The target was a GrpB family protein from the Rhizobium/Agrobacterium group.

Target sequence: MRPIRIVDYDPRWPTLFELARDEILSLAPGLVLAIEHIGSTAVPGLAAKPKIDLDAVLIDEAAVSTLSARLATSGFRAHGDPHNDGRLPFTREHEDYGLRLYLCTADNPAHRDRLLFRDHLRRHSQRTAEYEALKRDLAEKANGDWDIYTGGKTDFVAETLRRAAAEQLSRG

Starting minibinder sequence: MMKIYNYFDLARAQKEYERIKKDNGLTKEEAAVVLYKRVFGAGSNPSLSEVLSWKRDLLFFLLDY

Computed backbone of the complex, before any changes:
């Protein structure tokens, strides 16, 4: 496992997302319902690993298969279905950043939760600052041990999702 | 069969992995194999390398919030 490197927010990350989004759309004309910038690089001001995370929502499972095959010829590495849930990760590395692309269909709960998490942090700067501090601390403590990193992040992310869900109900 | 659709499922899966390891005196590698079979079915037959790569990917791709 590579060491975790947390860097300050880079204001070019939204542009890198848009560039990747446009490339994916060109590979899949007529097959994509939405492409969303997710993860920490989608939260302005949040220090993060320099990984541009994208969710691409395809029109159906056949479209997912079609784009998966085309991604292989475009330098993306496929990672299977690690969650057994039909949301398929792909990665491609550039010199200064990486792309992590997830293909799914419209009703995927993991996609919904990533939007919920992103949107909550965008609205709550104190929570975002707490997340940054936690991630920097865990990156130091983990020293390549994924169980340590997971244990420390898991409760924070779960609580943030609970807060985001409660906020939706009180606003509705 | 365990499905990991959201972060609450991941938290549950990670806790189950730790419980399996502790309660049965298993190594990290052995517990990862047990977890894999809980997610993909008891009839799955992955290599150890596939399981370890999967467990790493599970955490990195799910914890990339």
């Amino acid at each position: 496992m590579r060491p975790i490197r947390i860097v300050d927010y880079d204001p070019r990350w939204p542009t890198l997302f848009e560039l990747a989004r446009d490339e994916i759309l060109s590979l899949a004309p007529g097959l994509v319902l939405a492409i969303e910038h997710i993860g920490s690089t989608a939260v302005p001001g949040l220090a993060a690993k320099p990984k541009i995370d994208l969710d691409a929502v395809l029109i159906d499972e056949a479209a997912v298969s079609t784009l998966s095959a085309r991604l292989a010829t475009s330098g993306f590495r496929a990672h299977g279905d690690p969650h057994n849930d039909g949301r398929l990760p792909f990665t491609r590395e550039h010199e200064d950043y990486g792309l992590r692309l997830y293909l799914c269909t419209a009703d995927n709960p993991a996609h919904r939760d990533r939007l919920l998490f992103r949107d909550h942090l965008r609205r709550h700067s104190q929570r975002t600052a707490e997340y940054e501090a936690l991630k920097r601390d865990l990156a130091e403590k983990a020293n390549g041990d994924w169980d340590i990193y997971t244990g420390g992040k898991t409760d924070f992310v779960a609580e943030t999702l609970r807060r985001a869900a409660a906020e939706q109900l009180s606003r509705g | 069969m365990m499905k990991i659709y959201n972060y609450f499922d991941l938290a549950r899966a990670q806790k189950e992995y730790e419980r399996i390891k502790k309660d049965n005196g298993l190594t990290k590698e052995e517990a990862a194999v047990v977890l894999y079979k809980r997610v993909f079915g008891a009839g799955s037959n992955p290599s150890l390398s596939e399981v370890l790569s999967w467990k790493r990917d599970l955490l990195f791709f799910l914890l990339d919030y």

All structures and effects on binding described here were computed rather than measured, and may be mistaken.

## Variant 1: Y7L

The substitution Y7L, in helix 1 of the binder, left predicted binding about the same. The tyrosine had rested against target T154, V157, A158 and L161, whereas leucine reached only T154 and V157, and binder F8 lost its contact with L161. Full coverage of this helical patch appeared unnecessary. The starting design remained the running best.

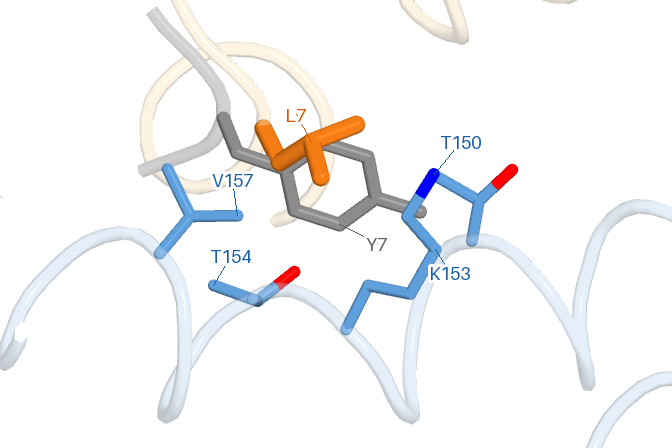
Y7L beside target T150, K153, T154 and V157, with the old binder laid onto the new pose (old side chain gray, new orange, target residues blue). Each close-up shows one of several predicted models, with close polar atoms joined by dashes; the discussion ignores those that don't recur across predictions.

## Variant 2: F8D

At the next position, F8D made no appreciable difference to the ranking. Phenylalanine had covered target A158, L161 and R162, while the short, charged aspartate only grazed T154 and A158. This again suggested that the patch contributed little, and F8 was retained.

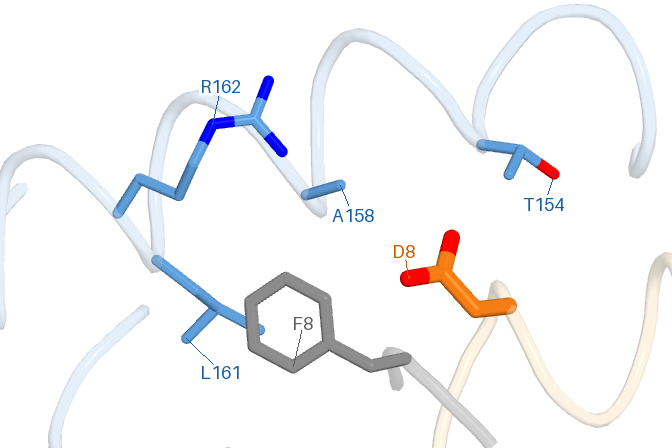
F8D with target T154, A158, L161 and R162.

## Variant 3: N6Y

Introducing N6Y into the loop before helix 1 gave a poorer predicted binder, which was set aside. Asparagine had made only glancing contact with target D113, and the variant could not be placed reliably on the target. An aromatic ring may have been too bulky here, but the contacts did not establish a cause.

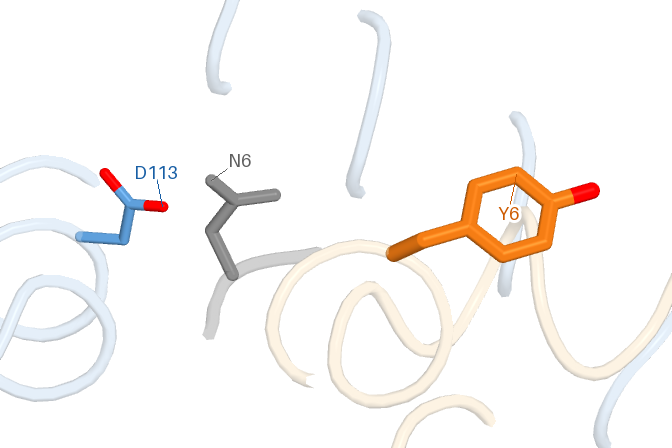
N6Y near target D113, with the variant laid onto the earlier design's pose.

## Variant 4: Y17R

With Y17R in helix 1, the design ranked about level with the running best. Neither side chain touched the target consistently. Elsewhere, binder Y5 moved its backbone hydrogen bond from target A110 to R114, binder N6 gained a hydrogen bond to target D113, and binder F8 left target L161. These shifts brought no net advantage, and the substitution was not kept.

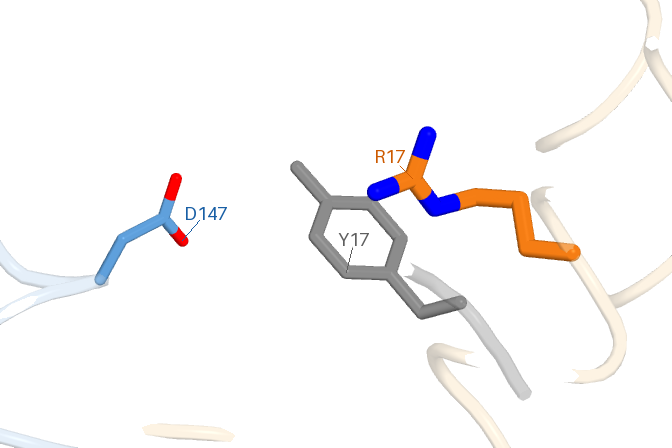
Y17R with target D147.

## Variant 5: M1E and F60M

Combining M1E at the N-terminus with F60M in helix 3 left predicted binding essentially unchanged. Position 1 went from having no stable contact to brushing target N84. At position 60, phenylalanine had skimmed target K49 and R100, and methionine skimmed only R100. Binder Q14 gained a hydrogen bond to target D147, but both substituted positions stayed peripheral, and neither change was carried forward.

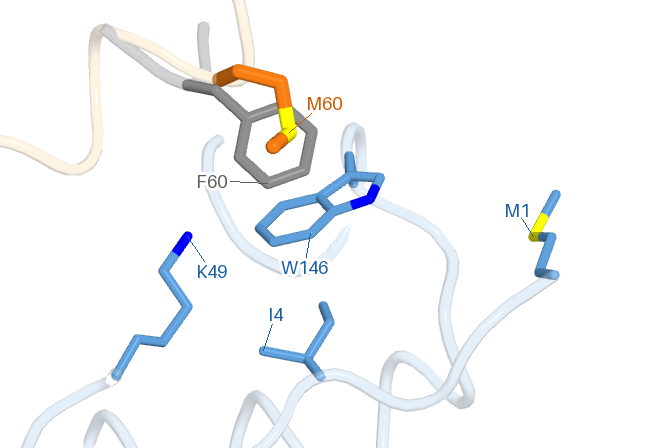
F60M with the target's M1, I4, K49 and W146.

## Variant 6: A11E and K21Y

The helix 1 pair A11E and K21Y was predicted to bind about as well as the running best. Glutamate, like alanine, only grazed target T154, and position 21 had no lasting contact in either form. Among other shifts, binder K3 gained a hydrogen bond to the backbone of target N84, while binder K55 lost its salt bridge to target D147. The running best was unchanged.

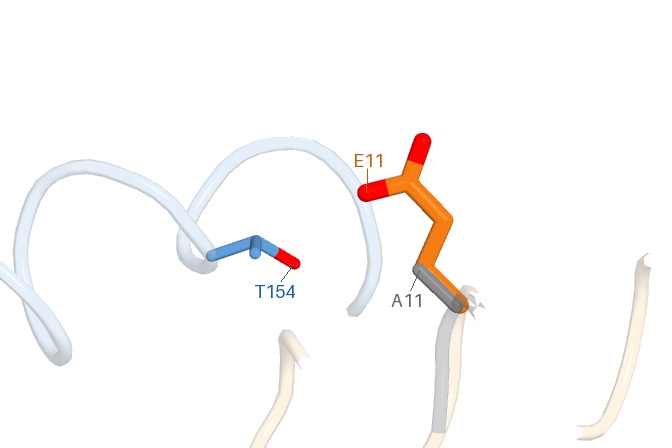
A11E near target T154, with the old binder laid onto the new pose.

## Variant 7: W54K

Predicted binding was weaker with W54K, in helix 3. Tryptophan had lain against target P82 and hydrogen-bonded to its backbone, whereas the lysine variant had no dependable placement. An indole offers a proline both a flat face and a hydrogen-bond donor, a combination that flexible lysine probably could not reproduce. W54 was retained.

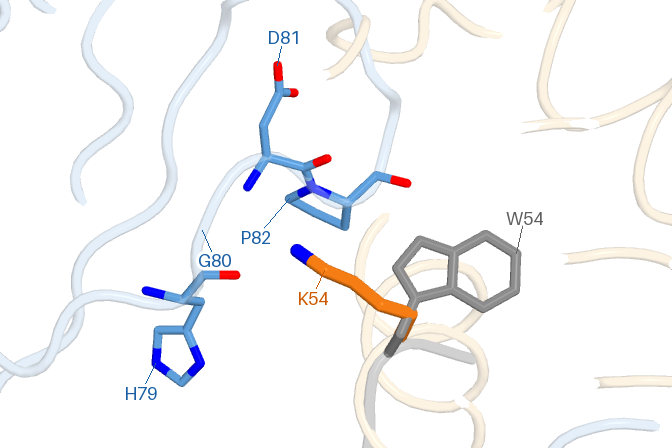
W54K beside target H79, G80, D81 and P82, with the variant laid onto the earlier design's pose.

## Variant 8: F60E

The helix 3 substitution F60E ranked about the same as the running best. In place of phenylalanine's light contact with target K49 and R100, glutamate formed salt bridges with target R2 and R100. The charge suited these basic neighbours, although the cost of drawing charged groups out of water may have offset the gain. The starting design stayed in place.

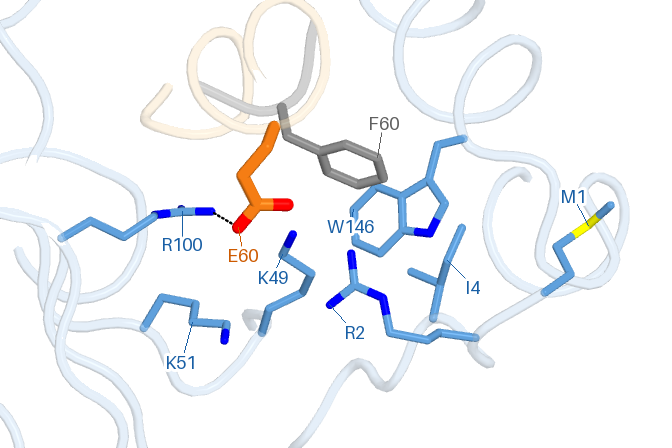
F60E among target residues including R2, K49, K51, R100 and W146.

## Variant 9: Y17Q and D64R

A variant carrying Y17Q in helix 1 and D64R in helix 3 was predicted to bind worse and was dropped. Binder Y17 had lacked a steady partner, while binder D64 had sat against the like-charged target D53. Reversing that charge might have seemed helpful, but no reliable complex emerged. Arginine may have been too large, or repelled by nearby target R114, although the substitutions were not tested separately.

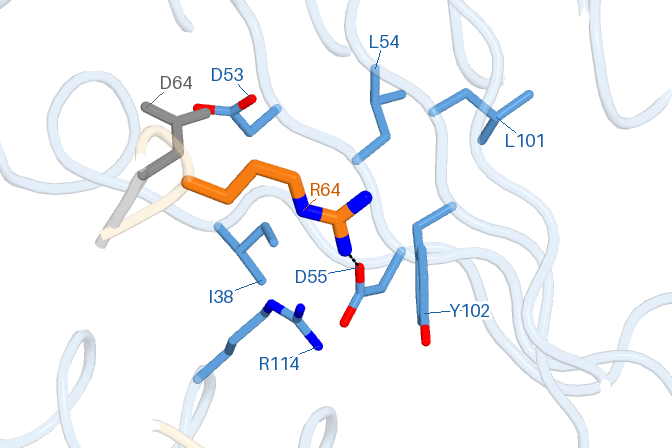
D64R among target residues including I38, D53, D55, Y102 and R114.

## Variant 10: F61D

The substitution F61D, in helix 3, produced a better predicted binder. Phenylalanine had nestled against target H79, P89, T91, R100 and Y102. Aspartate instead formed salt bridges with target R87 and R114 and hydrogen bonds with H83 and Y102, and its backbone also bonded to R114. Elsewhere, binder Y7 engaged target D113, and binder Q14 bonded to target D147. This arginine-bearing part of the site apparently favored a carboxylate over a nonpolar ring. The variant became the running best.

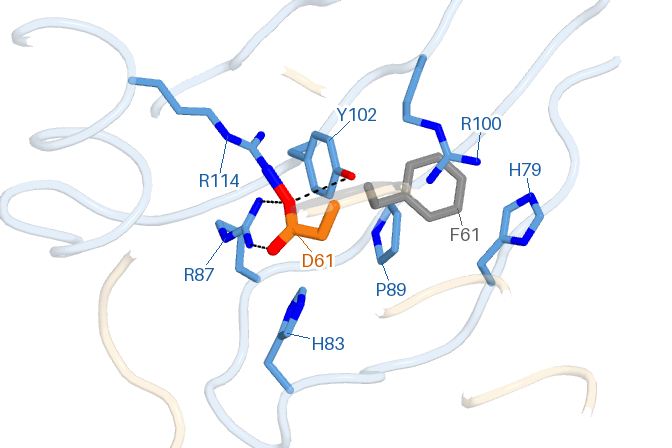
F61D with target H79, H83, R87, P89, R100, Y102 and R114.

## Variant 11: L62D

Adding L62D at the adjacent position made predicted binding far weaker. In the running best, leucine leaned on target T150, and with aspartate the binder could not be positioned with confidence. The likely cost was the exchange of a nonpolar contact for a charge without a suitable partner. L62 was kept.

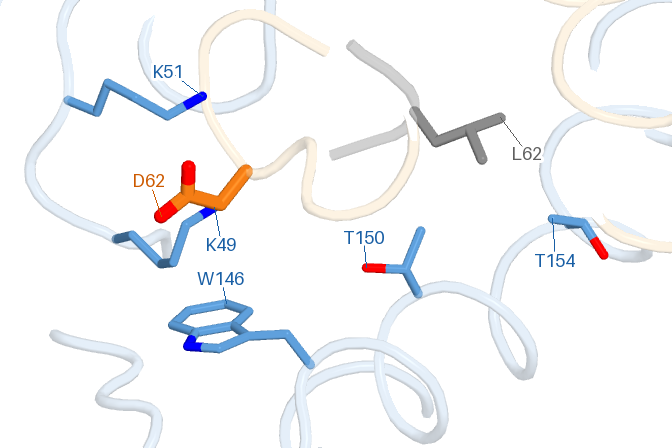
L62D near target K49, K51, W146, T150 and T154, with the variant laid onto the earlier design's pose.

## Variant 12: L63D

One residue further along helix 3, L63D ranked higher than the running best. Leucine had contacted target W146, Y149 and T150. Aspartate formed salt bridges with target K49, R100 and K153, a hydrogen bond with T150 and a backbone hydrogen bond with R100. Pairing with this basic cluster seemed to outweigh both the loss of contacts at binder I4 and Y5 and the closer approach of binder D61 to the like-charged target D85. L63D was carried forward alongside F61D.

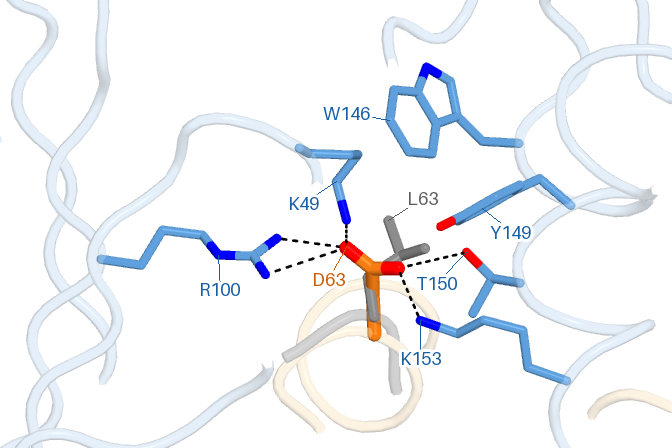
L63D with target K49, R100, W146, Y149, T150 and K153.

## Variant 13: Y5R

In the N-terminal loop, Y5R had no clear effect on predicted binding. The tyrosine no longer held a stable contact in the running best, and arginine found none either, consistent with a position now outside the interface. The substitution was not adopted.

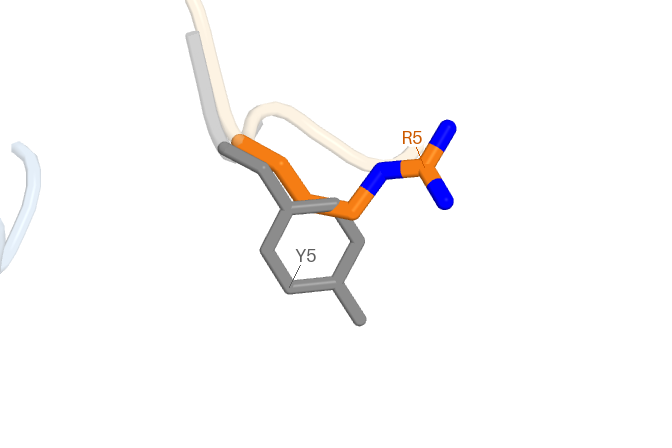
Y5R, with no target residue close enough to be drawn.

## Variant 14: F60E and D64S

Together, F60E and D64S in helix 3 gave a design that was predicted to bind better. Position 60 exchanged a contact with target T91 for salt bridges to K51 and R100 and a backbone hydrogen bond to R100. Binder D64 had by now been paired with target R87 and R114 and hydrogen-bonded to Y102, whereas serine only brushed its surroundings, including target D53. Binder I4 and Y7 regained contact with target H83 and D113, respectively.

Moving an acid from position 64 to 60 may have spread the charge better, since binder D61 already engaged the same arginines as D64. Neither substitution could take the credit alone, because F60E had been neutral in the starting design and D64S was never isolated. Both entered the running best.

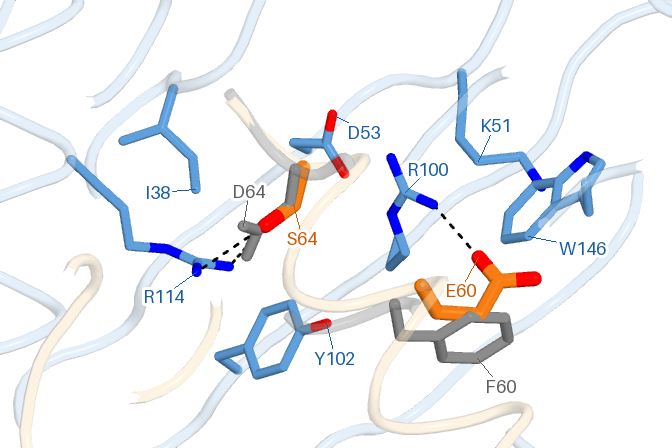
D64S and F60E with target I38, K51, D53, R100, Y102, R114 and W146.

## Variant 15: D61N

The variant bearing D61N in helix 3 ranked lower. Aspartate had formed salt bridges with target R87 and R114 and a hydrogen bond with H83. Asparagine hydrogen-bonded to target D85 and R114 but could not keep the ionic pairs, and binder I4 and Y7 lost their regained contacts. Because the side chains are nearly the same size, the comparison pointed to charge as the useful property. D61 was retained.

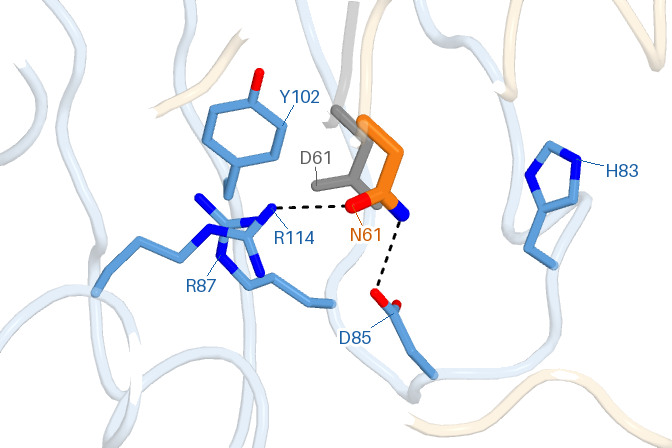
D61N with target H83, D85, R87, Y102 and R114.

## Variant 16: N6R and D63F

Pairing N6R in the N-terminal loop with D63F in helix 3 yielded a far poorer predicted binder. Position 6 gave up target P109 for a slight touch on N84. Phenylalanine at 63 settled against target T150, K153 and V157, but the salt bridges to K49, R100 and K153 were gone. Their loss was a plausible cause, given the result of L63D, although N6Y had shown that position 6 was also sensitive. Neither substitution was kept.

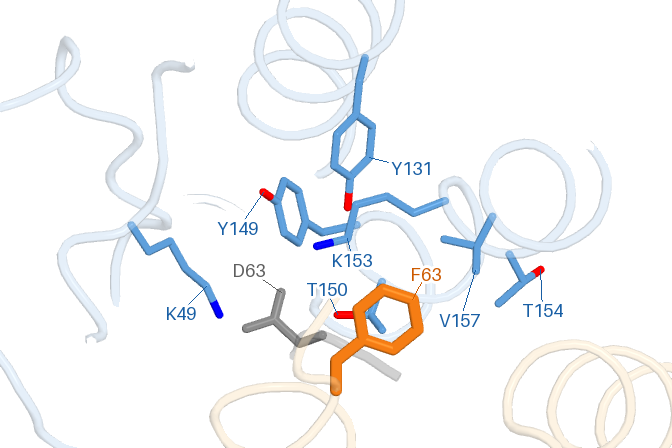
D63F with target K49, Y131, Y149, T150, K153, T154 and V157.

## Variant 17: Q14R and Y65K

With Q14R in helix 1 and Y65K at the C-terminus, predicted binding was much weaker. Glutamine had hydrogen-bonded to target D147. Tyrosine had fitted against target D113, R114, F117 and V157 and bonded to the backbone of A110, while its own backbone bonded to S40 and Y131. The variant gave no trustworthy arrangement. Losing the ring and adding a positive charge near target R114 may have been responsible, but a contribution from Q14R could not be excluded. The running best stood.

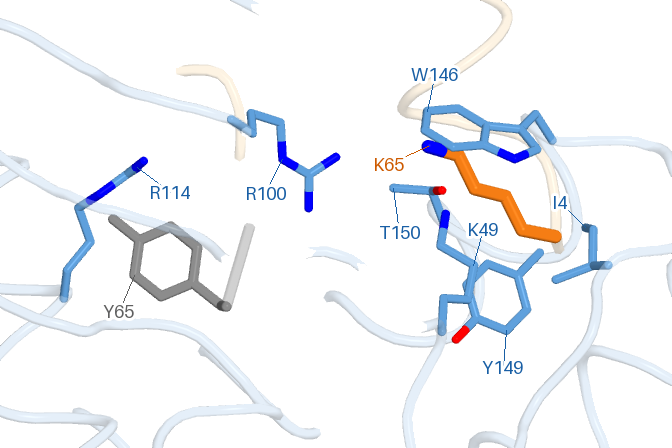
Y65K near target residues including K49, R100, R114, W146 and Y149, with the variant laid onto the earlier design's pose.

## The resulting design and the target's preferences

The best design overall was variant 14, which carried F60E, F61D, L63D and D64S. It ranked far higher than the starting design, and its interface was predicted with confidence.

Final sequence: MMKIYNYFDLARAQKEYERIKKDNGLTKEEAAVVLYKRVFGAGSNPSLSEVLSWKRDLLEDLDSY

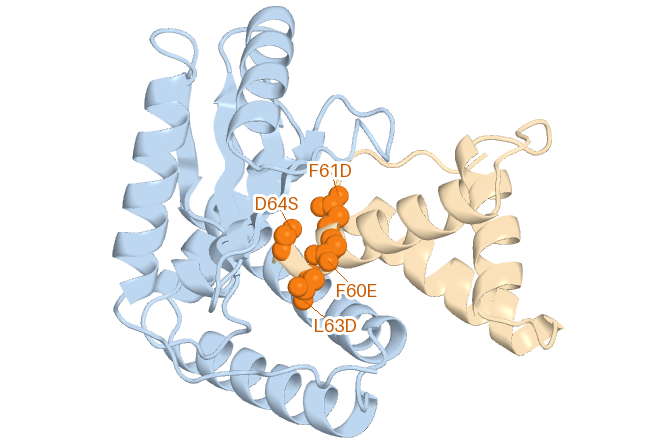
The whole final complex, with the target pale blue, the binder pale orange and the side chains that differ from the start as orange spheres.

The predictions chiefly favored acidic side chains at particular positions near the end of binder helix 3. Aspartate at 61 met target R87 and R114, and aspartate at 63 met target K49, R100 and K153, each improving predicted binding as a single substitution. Glutamate at 60, facing target K51 and R100, was favored in combination with a small, neutral serine at 64.

Around these charges, the predictions favored keeping binder W54 against target P82 and nonpolar binder L62 against target T150. Less certainly, they favored an aromatic residue at binder position 65, near target F117 and V157. Binder positions 5, 7, 8 and 17 tolerated the single substitutions tried without benefiting from them.

The changes to avoid in the binder were an acid at 62, lysine at 54, tyrosine at 6 and removal of the negative charge at 61 or 63. Basic residues at 64 and 65 were also suspect, although each appeared only alongside another substitution. Overall, the models favored carboxylates placed where the target's lysines and arginines could reach them, with the neighbouring nonpolar anchors left intact.